Our target is Mobile element protein, with this sequence: MAETTTPLADPAALARLTGLPVDDLDLLDALQRASDRFRGAVGHPVTLVERDAIVLDGDGTRSLLLPAVPVVAVHQVDVDGQPVAEFQWSRNGILRSATGWPDQLGVVHIVYDHGYPADAIPGDIADVVLEQAQMMLDQAPGVASMSTGGVSVSFSRTGITEAWSTAVERYRIGRGDAA

We start from this minibinder: QQYYRYSLEQQFERFQRIYERAKRALDGGADADDADDPLFTPAGFEDLQATRRRFLELLRERR

Here is the predicted structure of the unmutated complex.
Amino acid sequence: MAETTTPLADPAALARLTGLPVDDLDLLDALQRASDRFRGAVGHPVTLVERDAIVLDGDGTRSLLLPAVPVVAVHQVDVDGQPVAEFQWSRNGILRSATGWPDQLGVVHIVYDHGYPADAIPGDIADVVLEQAQMMLDQAPGVASMSTGGVSVSFSRTGITEAWSTAVERYRIGRGDAA
Amino acid sequence: QQYYRYSLEQQFERFQRIYERAKRALDGGADADDADDPLFTPAGFEDLQATRRRFLELLRERR
């Protein structure tokens, strides 16, 4: 059995919207493909990642921006090889230490959990993923072109909505260079 | 381990979004997720303001 990632929307919701059975293979495939497309656009899995080990630069201030949100837990924080005894963090991705983060490249090492549990995926993500999956199911090649008499595939013209672009921008994180 | 290094502009853009959410939470307009954030407090925001000033210094130095 191949390991697949958690879909970003409920298969039952897609079944209701399409009239297909919840175990329909085309329904499940469309949902997975739309979920993967959203993940690719935002640049990370969106759903929970445990014990993500990263390296960040300090900037000489007391706040540090974690690259992936929502932050679920911070397990380990080291500065220049020394454990930081006391730190605070927030779901929004701020890591705070009263002693500050030294203004040095690559000295902050963090192990943390981030992402959404499968039962807590934001509604705006689920909505655009469902919409995308519906379009994939309804847009079997050739359907949209029958009313115009052409043979053109219009997938690129109808694949991205304003809602999709807004959600991607809201939830995307930047890509880090591997050092 | 993964070494995350964004461009300074990308980092500032991301930081600015969090900064504005913190400011909104202190002004009483927080989303439900932000209302209980333990670092969206006056003291926490002072630390964010210091971080924002540091970003602006670094961006100016890049010129």

Every structure and binding effect here is a prediction rather than a measurement, and could be mistaken.

The first variant makes two swaps in the binder, Q11E and R54F. Q11, in helix 1, grazes target L65. R54, in helix 2, rests against target D59 and T61, hydrogen-bonds to the D59 backbone and forms a salt bridge with D103. The pair is expected to weaken binding. E11 still grazes L65, and F54 keeps the packing but neither polar interaction, while binder L48 leaves target I94. Losing the arginine beside an acidic patch is the likely cost.

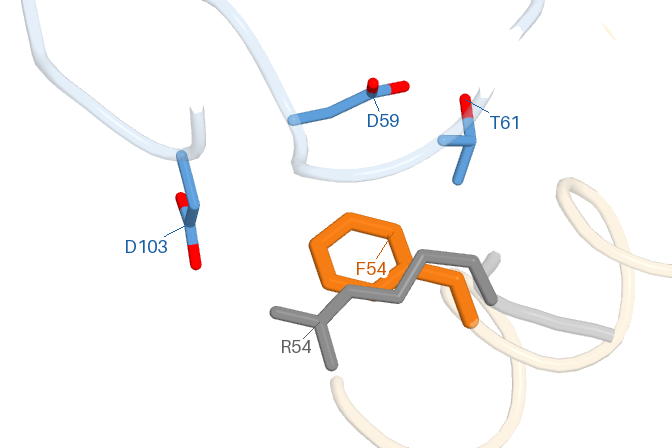
Here is R54F near target D59, T61 and D103, with the old side chain gray, the new one orange and target residues blue. Dashes in these pictures mark polar contacts in a single prediction; some don't hold up in repeat predictions, and the text doesn't count them.

Again from the starting design, take Y4R with I18L. Y4, in the N-terminal loop, lies against target I54 and P67 and pairs its backbone with V55; I18, in helix 1, leans on target I94. With these swaps, the binder is predicted to bind much less strongly. The pose moves: R4 makes backbone hydrogen bonds with target A53 and V55 but loses the ring's packing, and L18 meets target N92 instead of I94. Both sites give up hydrophobic partners, so either could be responsible.

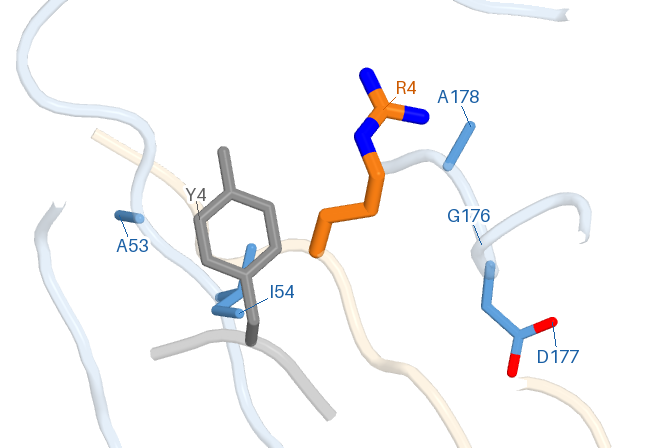
Y4R is shown near target A53, I54 and G176, with the old binder laid onto the new pose.

Now consider Y3N with R21K. The loop residue Y3 sits against target V55, D57 and G106, hydrogen-bonding to D57 and the G106 backbone. R21, in helix 1, hydrogen-bonds to target N92. By prediction, this variant should bind more tightly than the starting design, so it becomes our incumbent, the design we build on. K21 keeps the N92 bond, N3 only brushes V55, and binder T51 settles against target S63. With the tyrosine's interactions gone, the contacts don't readily explain the gain.

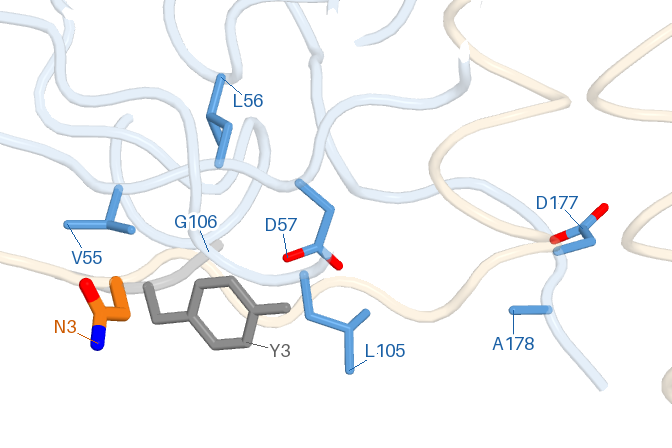
Y3N appears beside target V55, D57 and G106.

On that background come R14F and T51N. R14, in helix 1, lies along target L65, P67 and I173 and hydrogen-bonds to the L66 backbone. T51, in helix 2, hydrogen-bonds to target T61 and touches S63. These swaps are expected to weaken binding sharply. F14 retains L65 and I173 but loses P67 and the backbone bond, while N51 keeps the threonine's partners and adds a bond to target D59. Losing the arginine's contacts with little in return may hurt, though we can't separate the swaps.

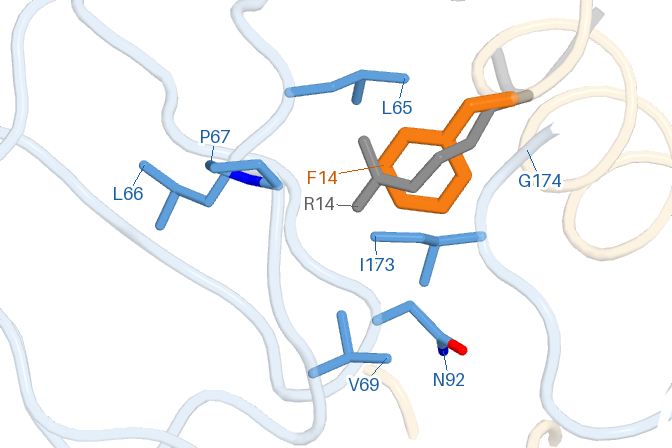
R14F is drawn among target L65, L66, P67 and I173.

Let's pair T51N with Q2F instead. T51 has those same partners, target T61 and S63, and the loop residue Q2 pairs its backbone with target V55. Edited this way, the binder is predicted to bind less strongly. F2 finds no lasting contact, and N51 bonds to target D59, T61 and the S63 backbone. Both asparagine variants fall behind despite extra hydrogen bonding, which suggests, without isolating it, that compact threonine fits better.

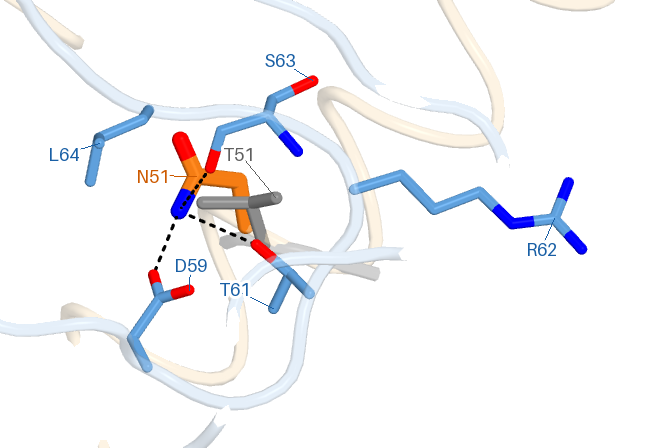
This view shows T51N with target D59, T61 and S63.

Next we have Y4E with L48V. In the incumbent, Y4 only skims target P67 and H114, while L48, in helix 2, presses on target I94. This variant should bind far less tightly than the incumbent, according to the prediction. E4 has no stable partner, V48 hardly reaches target S63 and I94, and binder L39 comes away from target Q88, W89 and R96. Shortening the leucine plausibly loosens this hydrophobic core, though the new charge may contribute.

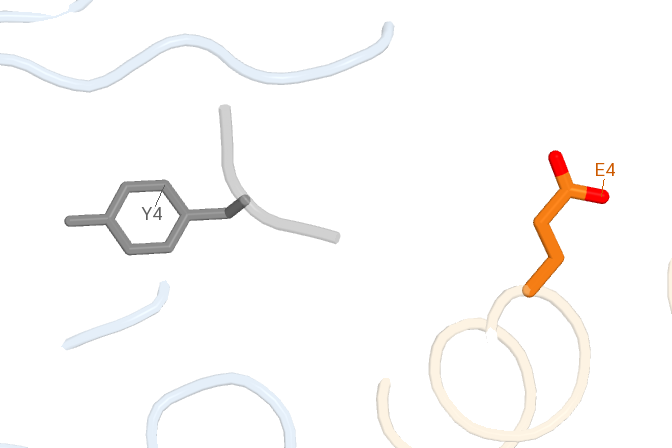
Y4E is shown with the old binder laid onto the new pose and no target residue near enough to draw.

What about N3Y with A43E? N3 brushes target V55, and A43, in helix 2, brushes target R96. The combination is expected to weaken binding. The restored tyrosine recovers its contacts with target V55, D57 and G106, and E43 stays at the edge of R96. Meanwhile, binder F15 loses its packing with target I94, as does binder R54 with target D59. Perhaps fastening the loop here compromises how the helices sit.

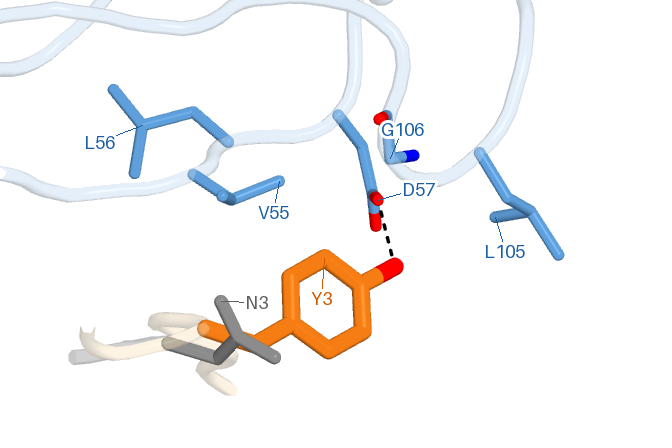
Here N3Y sits beside target V55, D57 and G106.

Now take P38D and A50L. P38, in the loop between the helices, lightly touches target W89, and A50, in helix 2, lightly touches target T61. With these swaps, the binder is predicted to bind much less strongly. The pose changes, D38 holds no contact, L50 grazes target R62, and binder L39 again leaves target Q88, W89 and R96. Proline restricts the backbone, so it may position its neighbor while touching little itself.

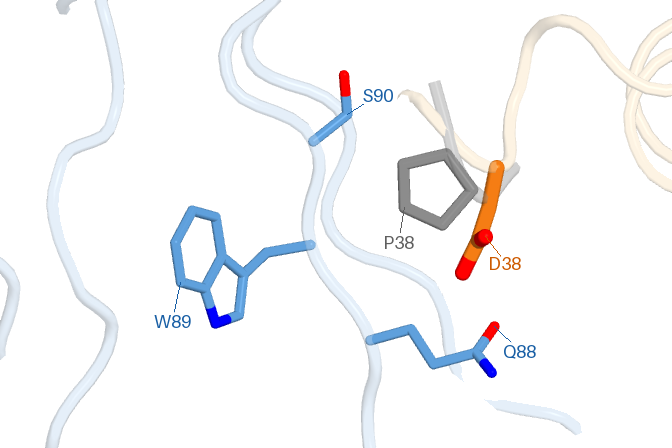
P38D appears with target Q88, W89 and S90.

Here is A43E again, this time with Q1S. A43 is just within reach of target R96, and the terminal Q1 skims target A53 and V55. In the prediction, this variant should bind about as well as the incumbent, which stays. S1 skims the same residues, E43 has no lasting partner, and binder E13 gains salt bridges to target R172 and R175. Both swapped positions look peripheral, and the new bridges bring no evident net benefit.

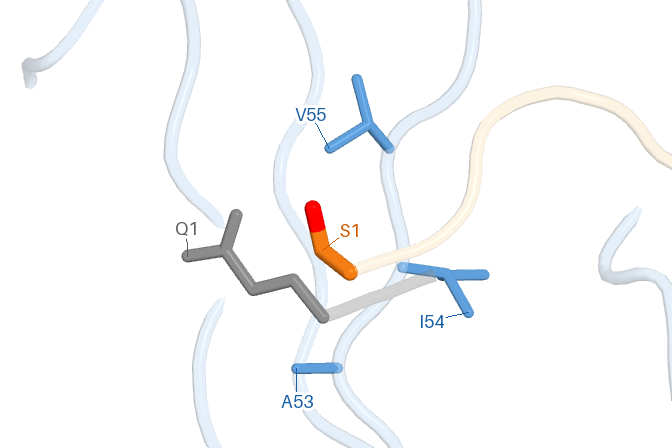
Q1S is drawn next to target A53, I54 and V55.

We turn to Q2N with R17Q. Q2 has its backbone bond to target V55, while R17, in helix 1, grazes target E169 and R172. These swaps are expected to leave binding about as it is, and we don't keep them. N2 loses its contact, and Q17 skims target R172, G174 and R175. Binder E13 gains packing with target G174 and R175, while binder D34 loses its bond to target N92, so small changes may cancel.

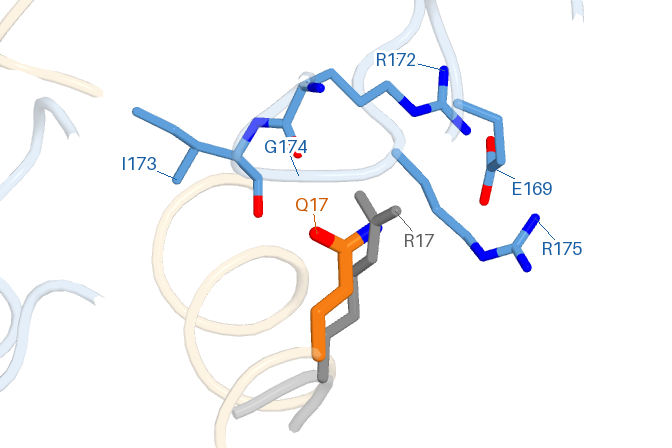
This is R17Q near target E169, R172, G174 and R175.

Consider Q1S together with Y6H, both in the N-terminal loop. Q1 skims target A53 and V55, and Y6 rests on target G174. So edited, the binder is predicted to bind more strongly, and both swaps enter the incumbent. Neither new residue holds a steady contact, so the interface offers no clear reason. Q1S was part of a neutral pair earlier, which points tentatively toward Y6H.

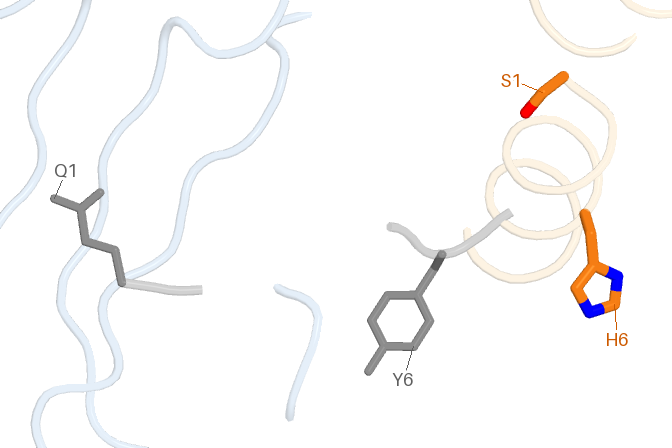
Y6H and Q1S are shown with the old binder laid onto the new pose and no target residue within drawing range.

In helix 1, we try E13A and Q16L. E13 grazes target R175 and G176, and Q16 has no regular partner. This variant should, as modelled, bind about as well as the incumbent, so neither swap is kept. A13 tucks against target G174 and R175, L16 stays out of contact, and binder D47 gains a salt bridge to target R62. Neither original side chain seems essential.

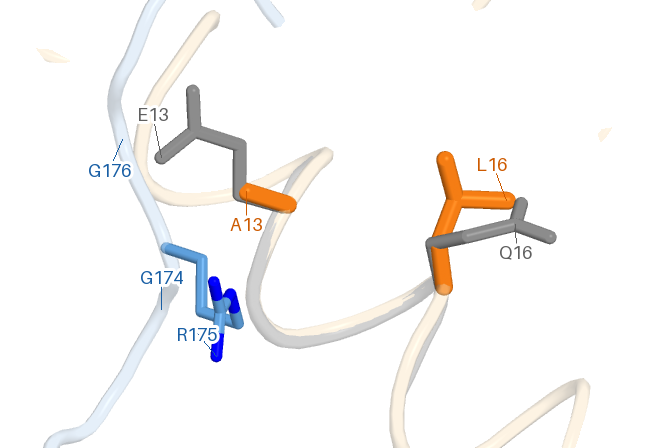
E13A and Q16L appear with target G174, R175 and G176.

Next come R14K and A43V. R14 still lies along target L65, P67 and I173 and bonds to the L66 backbone, and A43 brushes target R96. The pair is expected to weaken binding greatly. No reliable bound arrangement emerges, so we have no new contacts to read. Lysine keeps the charge but may not reproduce arginine's geometry, and branched valine suits a helix less than alanine does; either explanation is conjecture.

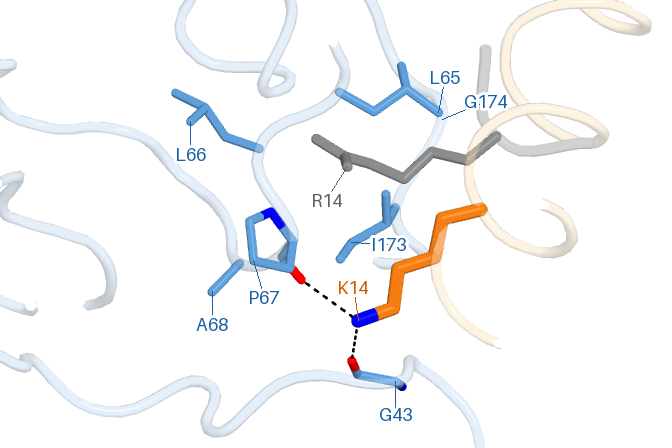
R14K is shown among target L65, L66, P67 and I173.

Now combine R14N with G44W. R14 has the contacts we just saw, and G44, in helix 2, scarcely reaches target R96. With these swaps, the binder is predicted to bind more strongly, and this becomes the incumbent. N14 keeps target L65 and I173, while W44 spreads across target Q88, W89, S90, I94 and R96 and hydrogen-bonds to Q88.

The pose adjusts: binder L39 gives up target Q88 and W89, binder Y4 reaches target R39, and binder H6 meets target P67 and bonds to the G43 backbone. The broad indole plausibly covers surface that glycine cannot, outweighing the arginine's lost contacts, although neither swap is tested alone.

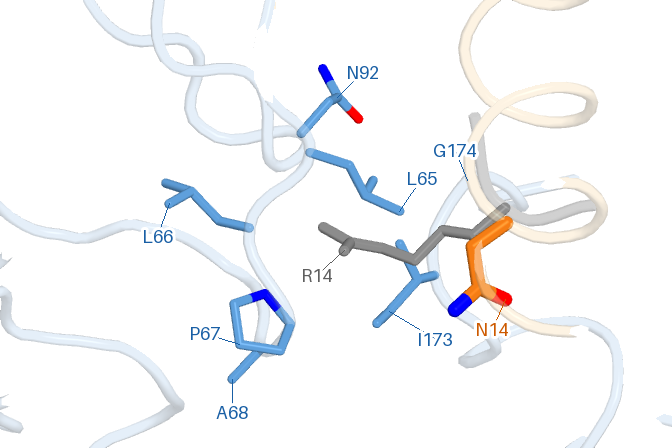
Here is R14N beside target L65, L66, P67 and I173.

From there, we try Y4H and L39Y. Y4 now nestles against target R39, G43, H44 and P45, and binder L39, in the connecting loop, against target N92 and I94. The prediction says this variant should bind far less tightly than the incumbent. The binder repositions, with H4 on target I54 and Y39 on target I94 and R96, and binder H6 loses its bond to target G43. A smaller ring at one site and a bulkier side chain at the other may each disturb the fit.

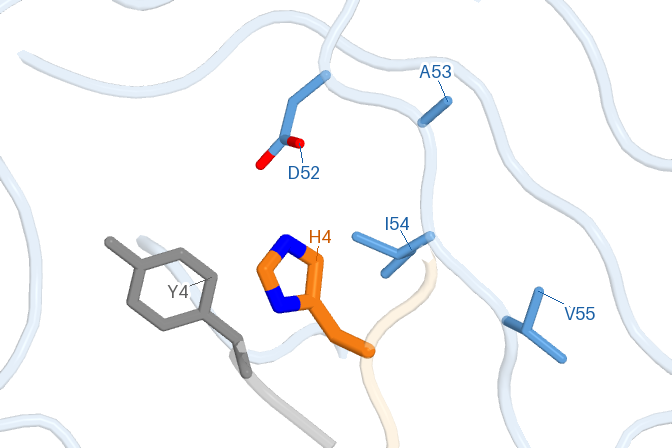
Y4H is drawn near target D52, A53, I54 and V55, with the old binder laid onto the new pose.

Take S1L with D47Y. S1 grazes target D52, while D47, in helix 2, lies against target R62 and forms salt bridges with R62 and R96. Edited this way, the binder is predicted to bind much less strongly. The complex is too uncertain to assign contacts. Tyrosine cannot supply a negative charge to those arginines, which makes D47Y the likelier cause.

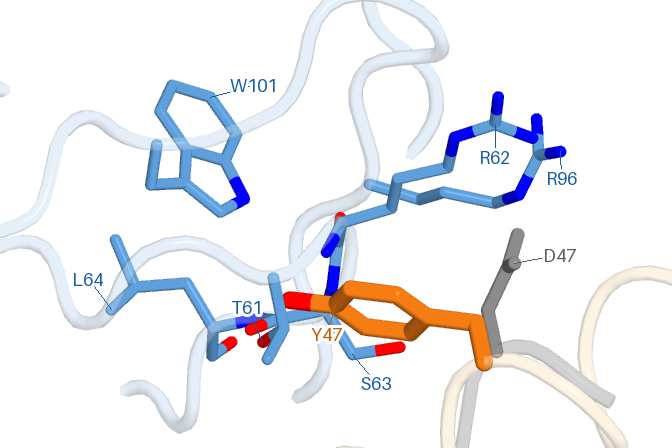
D47Y appears near target R62, S63 and R96, with the variant laid onto the earlier design's pose.

Now consider I18V with D37N. I18 leans on target I94. D37, in the connecting loop, sits against target S90 and hydrogen-bonds to S90, N92 and the R91 backbone. By prediction, this variant should bind far less tightly than the incumbent. Again there is no dependable pose. Valine may fall short of I94, and asparagine replaces a charged acceptor with a neutral amide, so even these conservative swaps could undo a close fit.

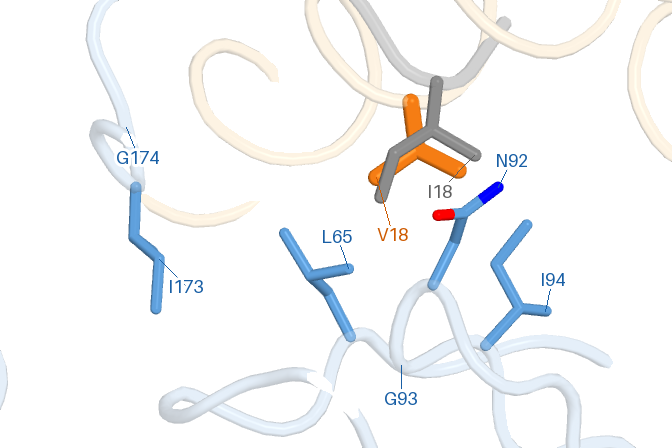
I18V is shown with target L65, N92, I94 and I173.

The best design overall therefore carries Q1S, Y3N, Y6H, R14N, R21K and G44W. It is predicted to bind far better than the start, with a confidently modelled interface, and this is its sequence: SQNYRHSLEQQFENFQRIYEKAKRALDGGADADDADDPLFTPAWFEDLQATRRRFLELLRERR

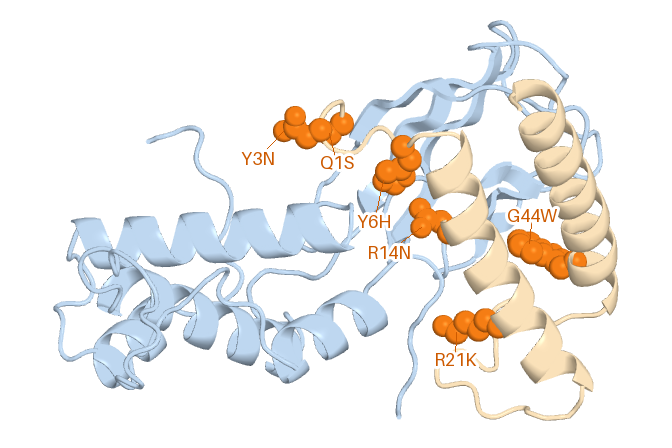
The whole final complex has the target in pale blue and the binder in pale orange, with side chains that differ from the start as orange spheres.

So what does this target want? Remembering that the swaps come in pairs, the predictions favor hydrophobic cover for target I94, supplied by binder F15, I18, L39 and L48, with a tryptophan at binder position 44 extending toward target Q88 and W89. Around that core they favor matched polar groups: binder D37 for target S90 to N92, acidic binder D47 for target R62 and R96, a threonine at binder position 51 for target T61, and basic binder R54 for target D59 and D103.

They also favor keeping binder Y4 against target R39 and G43 to P45, with binder H6 beside target P67. Along helix 1, binder N14 suffices against target L65 and I173 when the tryptophan is present, and binder R17 and K21 offer hydrogen bonds to the target backbone at I173 and R175.

The predictions argue against shortening the core side chains, enlarging binder L39, removing the matched charges or replacing the loop proline, and they give no support to phenylalanine or lysine at binder position 14. Extra hydrogen bonds at the edges, from a tyrosine at binder position 3 or an asparagine at 51, are not enough to earn better predicted binding.